A minibinder against a MerR family regulator

The target was a MerR family transcriptional regulator from Limosilactobacillus.

Target sequence: MLKDQFRRMLSDDKLQITMTELAQVTGVSTSQIRYWERKGYIKSSQDEKNKNHRFKLFTIFRVYTIKYFLDQGYTLAMAVQKEQERQKLGRIFQRFMADQIVDIHQDEDESGEVVLGKLAEDPTKEVYAKVDQDGSTLHLRSVGPRSSH

Starting binder sequence: SVKEILIALVEEVRREGKTDSPKVTKKLNEALDLLKQYVKDAKDSEQKFIADFIIGFLKHAIDASKDPEDRNKRVDGAASIVLKMLPYLKS

Predicted starting complex, target first:
């Protein structure tokens, strides 16, 4: 989730980026960016006084993601659709990460636990992930108040 | 202030005709270290988040600076965007 100060920064007219900056950072050519804009896949802010295209900072991440799916062999239309689906999933994942990851404990090199917190329906139980070189598994353990009553 | 030093370092990266030199990479790493310290010292969680967002662009510029000529434009692009964002950090 974006914070209020961060959101205001991203929407500030002074913080818009140029076609040259977008192309330079993403490695996508200006010709491709113009084509994607003509297709309606990305948007620019158009100033009637200013001939130059302006883009929001979020456009950098959209262009990167579209490029990623194009590199996987998808058509442009499918790459755009995949990018939109990933945006929705990404917002959910970011909220989950911010809200639920309680702690990370390293046991040895490249192994440890990720503590995910208590179950909403049963706060006497805590979920954690064991992570090692073979992958990760979810586990449940009892936690609760120290008092027995 | 740390913000003023950061701005000066990134402006120097852009002004010098040395975007493809090891000296540019060193200055970018100095800026990265200062901004990481800013994140550690910041009292405001949104300022930490904004600083972390800027760090992402510095890391991109550092990676680009290690490669041959055709990628030096990516350093300039990233540095230009960083300079636009640094004023949003509090002193």
């Amino acid at each position: 989730m974006l914070k209020d100060q961060f959101r205001r920064m991203l929407s500030d007219d002074k913080l818009q980026i140029t076609m040259t900056e977008l192309a330079q950072v993403t490695g996508v050519s200006t010709s491709q960016i113009r084509y994607w804009e003509r297709k309606g896949y990305i948007k620019s802010s158009q100033d009637e006084k200013n001939k130059n295209h302006r883009f929001k900072l979020f456009t950098i991440f959209r262009v990167y993601t579209i490029k990623y799916f194009l590199d996987q062999g998808y058509t442009l239309a499918m790459a755009v659709q995949k990018e939109q689906e990933r945006q929705k999933l990404g917002r959910i994942f970011q909220r989950f990460m911010a809200d639920q990851i309680v702690d990370i404990h390293q046991d040895e090199d490249e192994s440890g636990e990720v503590v995910l917190g208590k179950l909403a329906e049963d706060p006497t139980k805590e979920v954690y992930a064991k992570v090692d070189q073979d992958g990760s598994t979810l586990h449940l353990r009892s936690v609760g108040p120290r008092s027995s009553h | 202030s740390v913000k003023e030093i950061l701005i000066a370092l990134v402006e120097e990266v852009r002004r010098e005709g040395k975007t493809d030199s090891p000296k540019v990479t060193k200055k970018l790493n100095e800026a990265l270290d200062l901004l990481k310290q800013y994140v550690k010292d910041a009292k405001d969680s949104e300022q930490k988040f904004i600083a972390d967002f800027i760090i992402g662009f510095l890391k991109h510029a550092i990676d680009a600076s290690k490669d041959p000529e055709d990628r030096n434009k990516r350093v300039d692009g990233a540095a230009s965007i960083v300079l636009k964002m640094l004023p949003y950090l509090k002193s």

Every structure and effect on binding was a computational prediction, not a measurement.

The first variant was F53L/G77L. Binder F53, in helix 3, had rested against target F6, M9, L57 and F61, while the backbone of binder G77, in helix 4, hydrogen-bonded to target Q24. The model indicated a greatly weakened interface, and the starting design remained the current lead. No reliable binding arrangement emerged. Lost aromatic packing or crowding at position 77 could have been responsible.

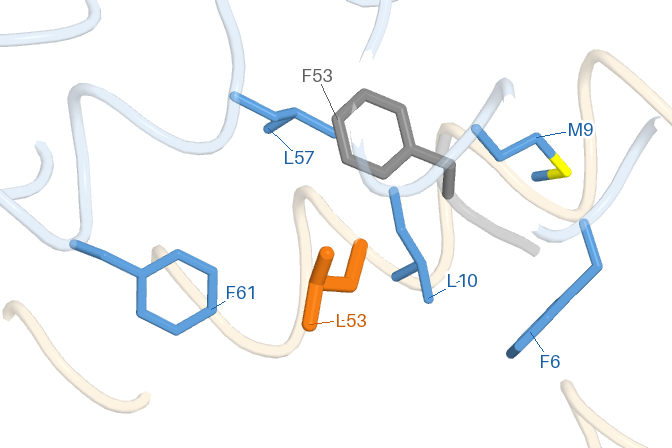
F53L beside target F6, M9, L10, L57 and F61, with the old side chain gray, the new one orange and target residues blue. Here and below, any dashes link polar atoms that lie close in one sampled model; the text goes by what most predictions agree on, which may be fewer bonds.

F53V/M85L changed the same phenylalanine along with M85 in helix 4, which had touched target L15. This variant was predicted to bind far less strongly, and its placement was uncertain. Valine, like leucine, may have been too small to fill the hydrophobic patch, although M85L could also have contributed.

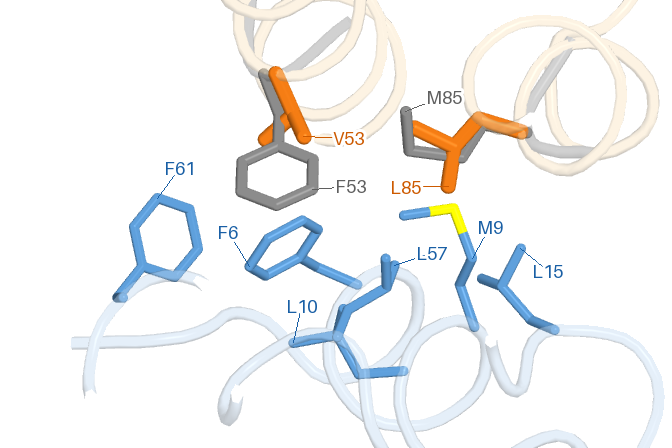
F53V/M85L laid onto the earlier pose, with target F6, M9, L10, L15, L57 and F61.

K84R replaced a helix 4 lysine that formed a salt bridge with target E21 and a hydrogen bond to the backbone of target Q16. The variant was modelled as a far worse binder than the current lead, with no dependable pose. Because arginine kept the positive charge, the site probably also depended on lysine's reach and compact tip.

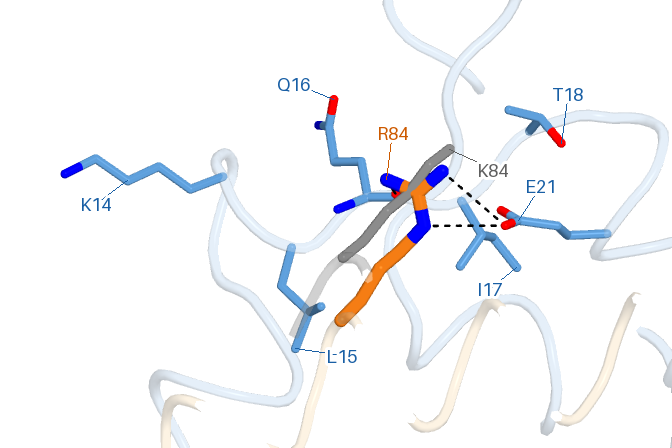
K84R near target Q16, E21 and their neighbors.

G77F put an aromatic ring on the glycine whose backbone bonded to target Q24. Predicted affinity moved sharply downward, and the binder could not be placed with confidence. Helix 4 probably approached the target too closely here to admit a bulky side chain, which would also fit the variant containing G77L.

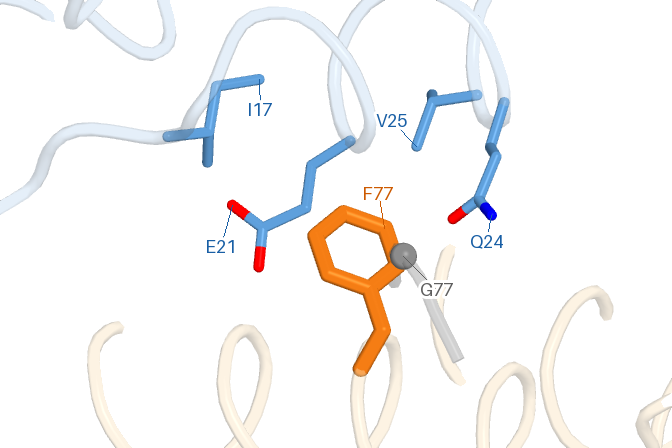
G77F beside target I17, E21, Q24 and V25.

I81F enlarged a helix 4 residue nestled among target I17, E21 and V25. Computed binding dropped steeply, leaving no convincing complex. The space that suited branched isoleucine may have been unable to hold a longer, rigid ring.

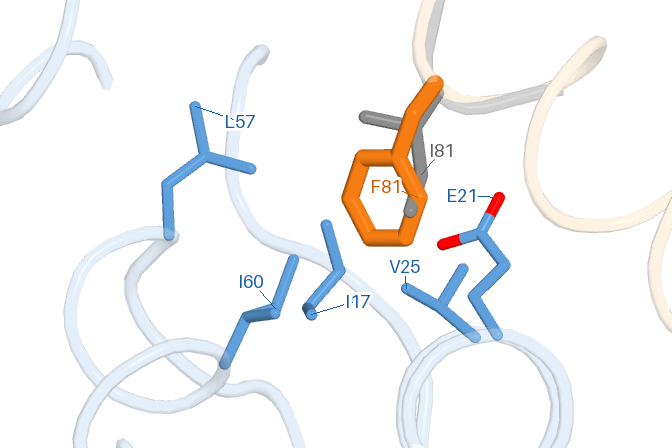
I81F laid onto the earlier pose, among target I17, E21, V25, L57 and I60.

D76N neutralized a helix 4 aspartate that had only grazed target Q24. The model indicated a stronger interface, and this variant became the current lead. Binder N76 hydrogen-bonded to target Q24, plausibly because an amide can donate as well as accept hydrogen bonds. Binder F57 and M85 gained packing against target V25 and M9, respectively, while hydrogen bonds from binder D44 to target Q5 and binder H60 to the target V25 backbone disappeared.

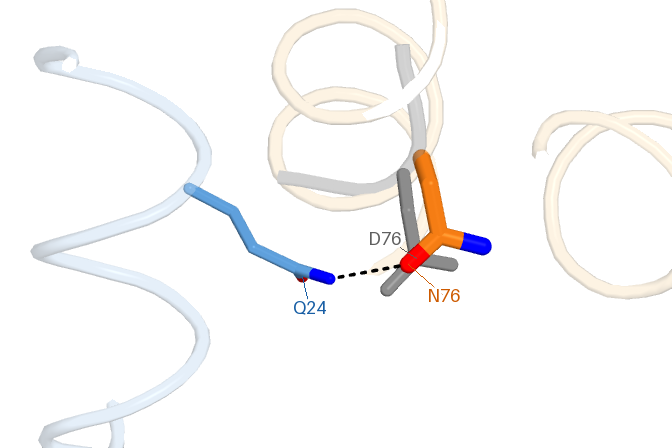
D76N beside target Q24, with the old binder laid onto the new pose.

D52S/N76D changed a helix 3 aspartate with no lasting target contact and undid the amide bonded to target Q24. The variant was expected to bind less strongly, so N76 stayed. Binder S52 made no persistent contact, D76 again only brushed target Q24, and binder F57 left target V25. Hydrogen bonds gained from binder K48 and H60 to the backbones of target I104 and V25 apparently did not compensate. Given the preceding result, the reversal was the likelier cause.

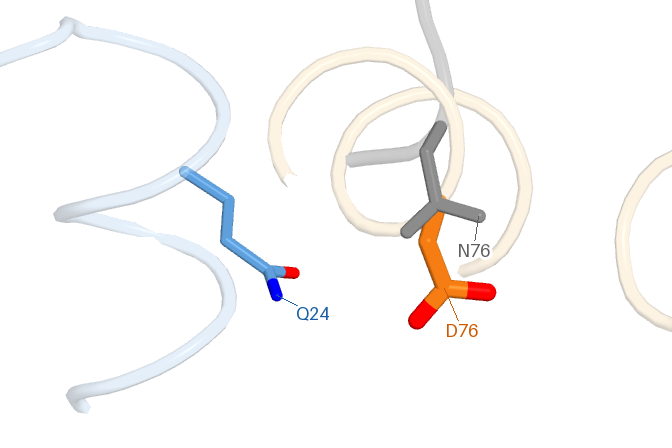
N76D beside target Q24.

E46R reversed the charge of a helix 3 glutamate that touched target L2 and Q5 and hydrogen-bonded to the backbone of target D4, Q5 and F6. The variant was predicted to be about as good a binder as the current lead and was not adopted. Binder R46 kept only the packing against target Q5, and binder Q47 lost its hydrogen bond to that residue. This polar network apparently contributed less than its appearance suggested.

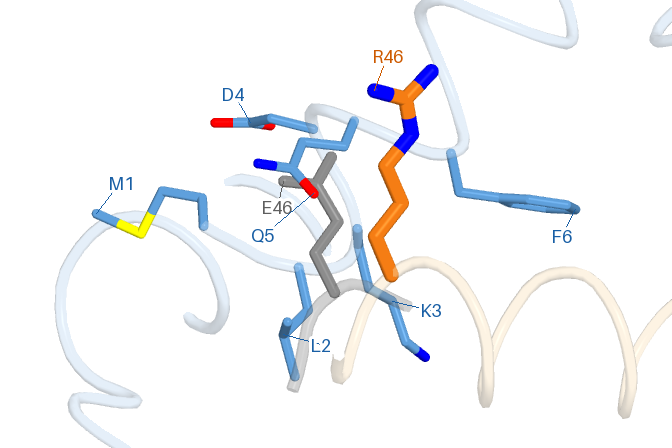
E46R alongside target M1 through F6.

K84Q removed the charge from the lysine that touched target L15, bonded to the Q16 backbone and paired with E21. Modelled affinity moved far downward, and no trustworthy pose remained. Glutamine can donate hydrogen bonds but cannot form a salt bridge, suggesting that charge mattered alongside shape.

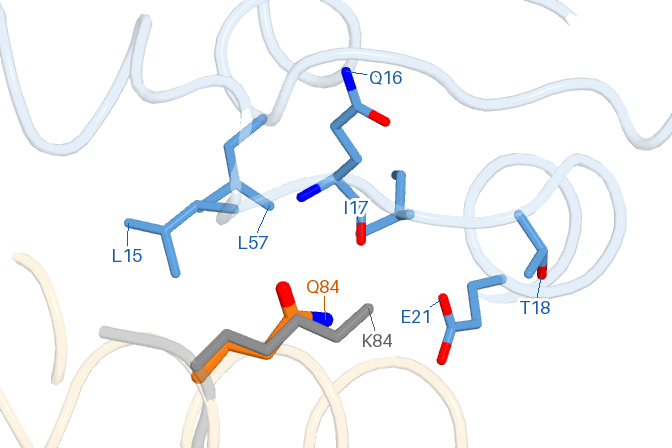
K84Q near target L15, Q16, E21 and their neighbors.

K84D gave that same partner of target E21 a short, acidic side chain. Predicted binding fell greatly, again without a well-defined complex. Repulsion from E21 was plausible, but the three swaps together pointed to a need for both lysine's charge and its geometry.

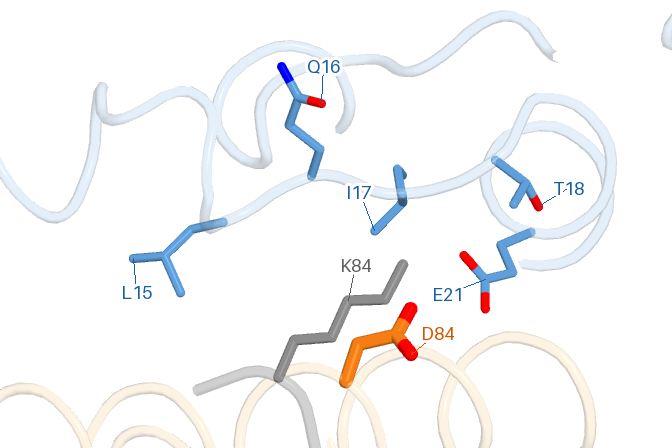
K84D near target L15, Q16, I17, T18 and E21.

S45P altered a serine at the start of helix 3 that had lightly brushed target L2, V102 and D103. The model left the interface about as strong as before, and the swap was not kept. Binder P45 only skimmed target L2. Proline is often tolerated in a helix's first turn, and there was probably little contact to lose.

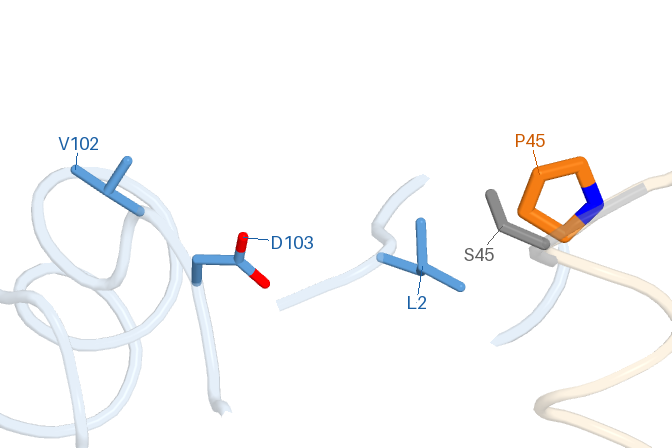
S45P near target L2, V102 and D103.

S80N enlarged a helix 4 serine that lay against target E21 and hydrogen-bonded to it. The variant was predicted to bind much less strongly. Binder N80 still touched target E21 but lacked the hydrogen bond. Binder I81 lost its packing with target E21, as did binder F57 with target V25, although binder F53 gained target L10. The longer side chain may have disturbed a close fit around the glutamate.

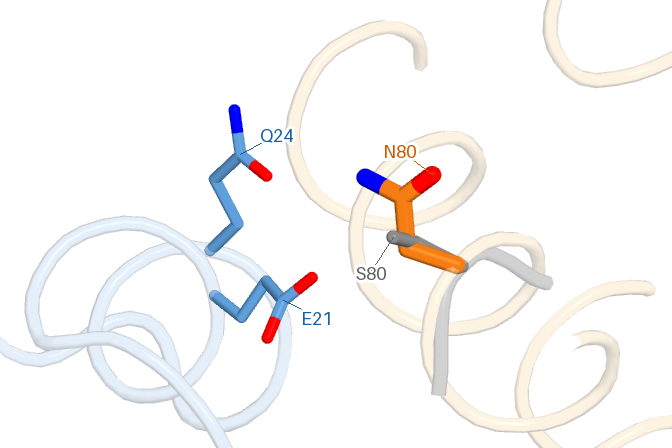
S80N beside target E21 and Q24.

E4K/L34E changed residues in helices 1 and 2, neither in sustained contact with the target. The variant was computed to be a better binder and became the current lead. Neither new residue engaged the target, and binder Q47 lost its hydrogen bond to target Q5. The contacts did not explain the gain, and neither swap could be credited alone.

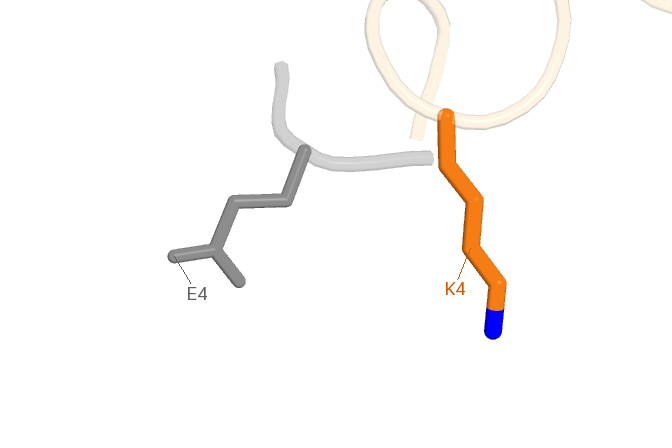
E4K, with the old binder laid onto the new pose and no target residue close enough to draw.

E16K/P87A changed positions in helices 1 and 4 that also lacked stable target contacts. Predicted affinity moved upward, and both swaps joined the current lead. The new residues stayed out of the interface, but binder K84, Y88 and L89 gained packing against target E21, K14 and M9, respectively. Binder I50 lost target M9, and binder K84 lost target L15. Removing proline may have regularized the end of helix 4, though its effect was not separated from that of E16K.

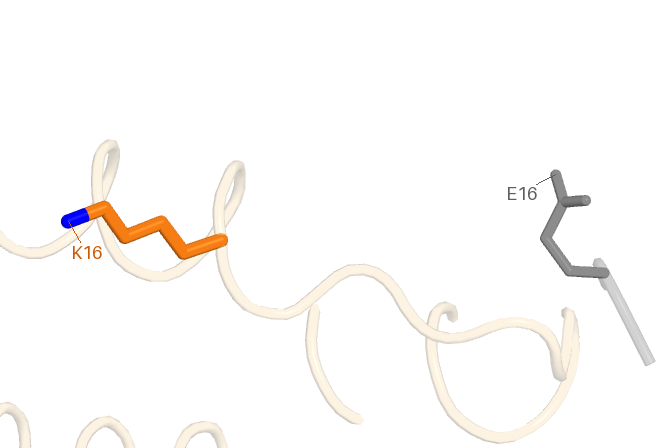
E16K, with the old binder laid onto the new pose and no target residue near enough to show.

V2H/A78W changed a helix 1 valine with no regular target contact and a helix 4 alanine that just reached target V25. Modelled binding dropped, and the current lead stood. Binder H2 remained unengaged, while W78 pressed against target V25, I60 and Y64, and the pose shifted. Binder D44 and Q47 gained hydrogen bonds to target Q5, but binder F53 traded target F61 for L10, and binder F57 lost target V25 and I60. Tryptophan may have displaced better packing than it supplied.

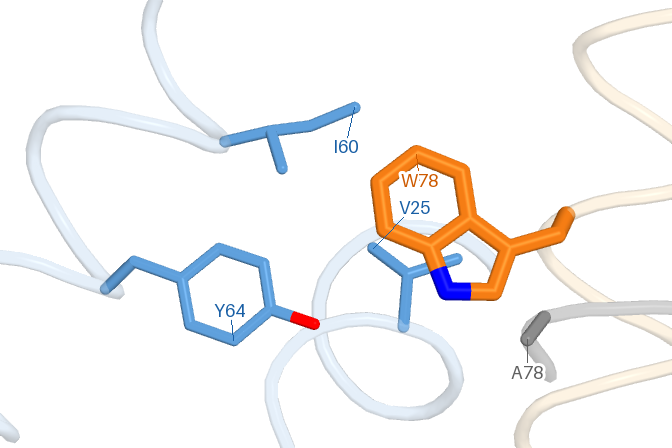
A78W among target V25, I60 and Y64.

F57I/L89V shrank two hydrophobic residues: F57 in helix 3 had covered target V25 and I60, and L89 in helix 4 had met target M9. The model indicated a much weaker interface. Binder I57 and V89 scarcely reached target V25 and M9, respectively, and binder N76 lost its bond to target Q24, although binder I50 regained target M9. Both replacements were probably too short, but their shares of the loss were unresolved.

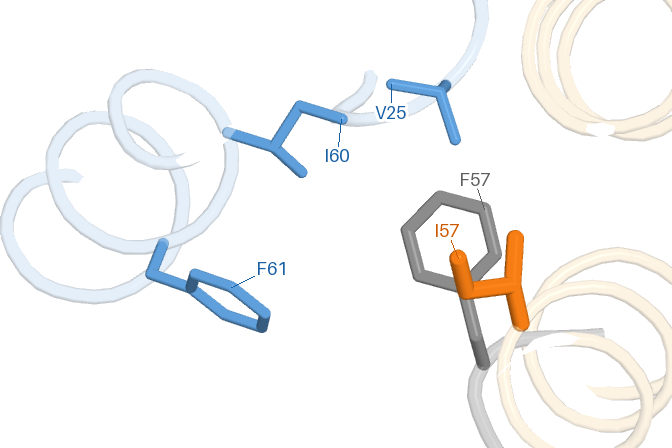
F57I beside target V25, I60 and F61.

The best design overall carried E4K/E16K/L34E/D76N/P87A. It was predicted to bind far better than the start, with a confidently modelled interface.

Final binder sequence: SVKKILIALVEEVRRKGKTDSPKVTKKLNEALDELKQYVKDAKDSEQKFIADFIIGFLKHAIDASKDPEDRNKRVNGAASIVLKMLAYLKS

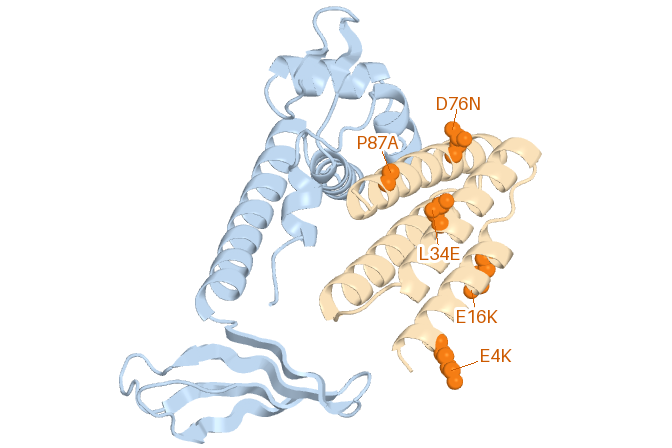
The whole final complex, with the target pale blue, the binder pale orange and side chains differing from the start as orange spheres.

The predictions favored a closely fitted binder helix 4: a neutral amide at N76 for target Q24, no added bulk at G77, a small hydroxyl at S80 and lysine at position 84 for target E21, and branched I81 against target I17 and V25. On binder helix 3, they favored keeping aromatic F53 and F57 over target F6, F61, V25 and I60, although those positions, like binder M85 and L89, were tested only in paired swaps. Binder positions 45 and 46 tolerated the swaps tried, and some gains came from outside the interface. The changes to avoid were enlarging the snug helix 4 residues, shortening the hydrophobic contacts and replacing K84, even with another positive side chain.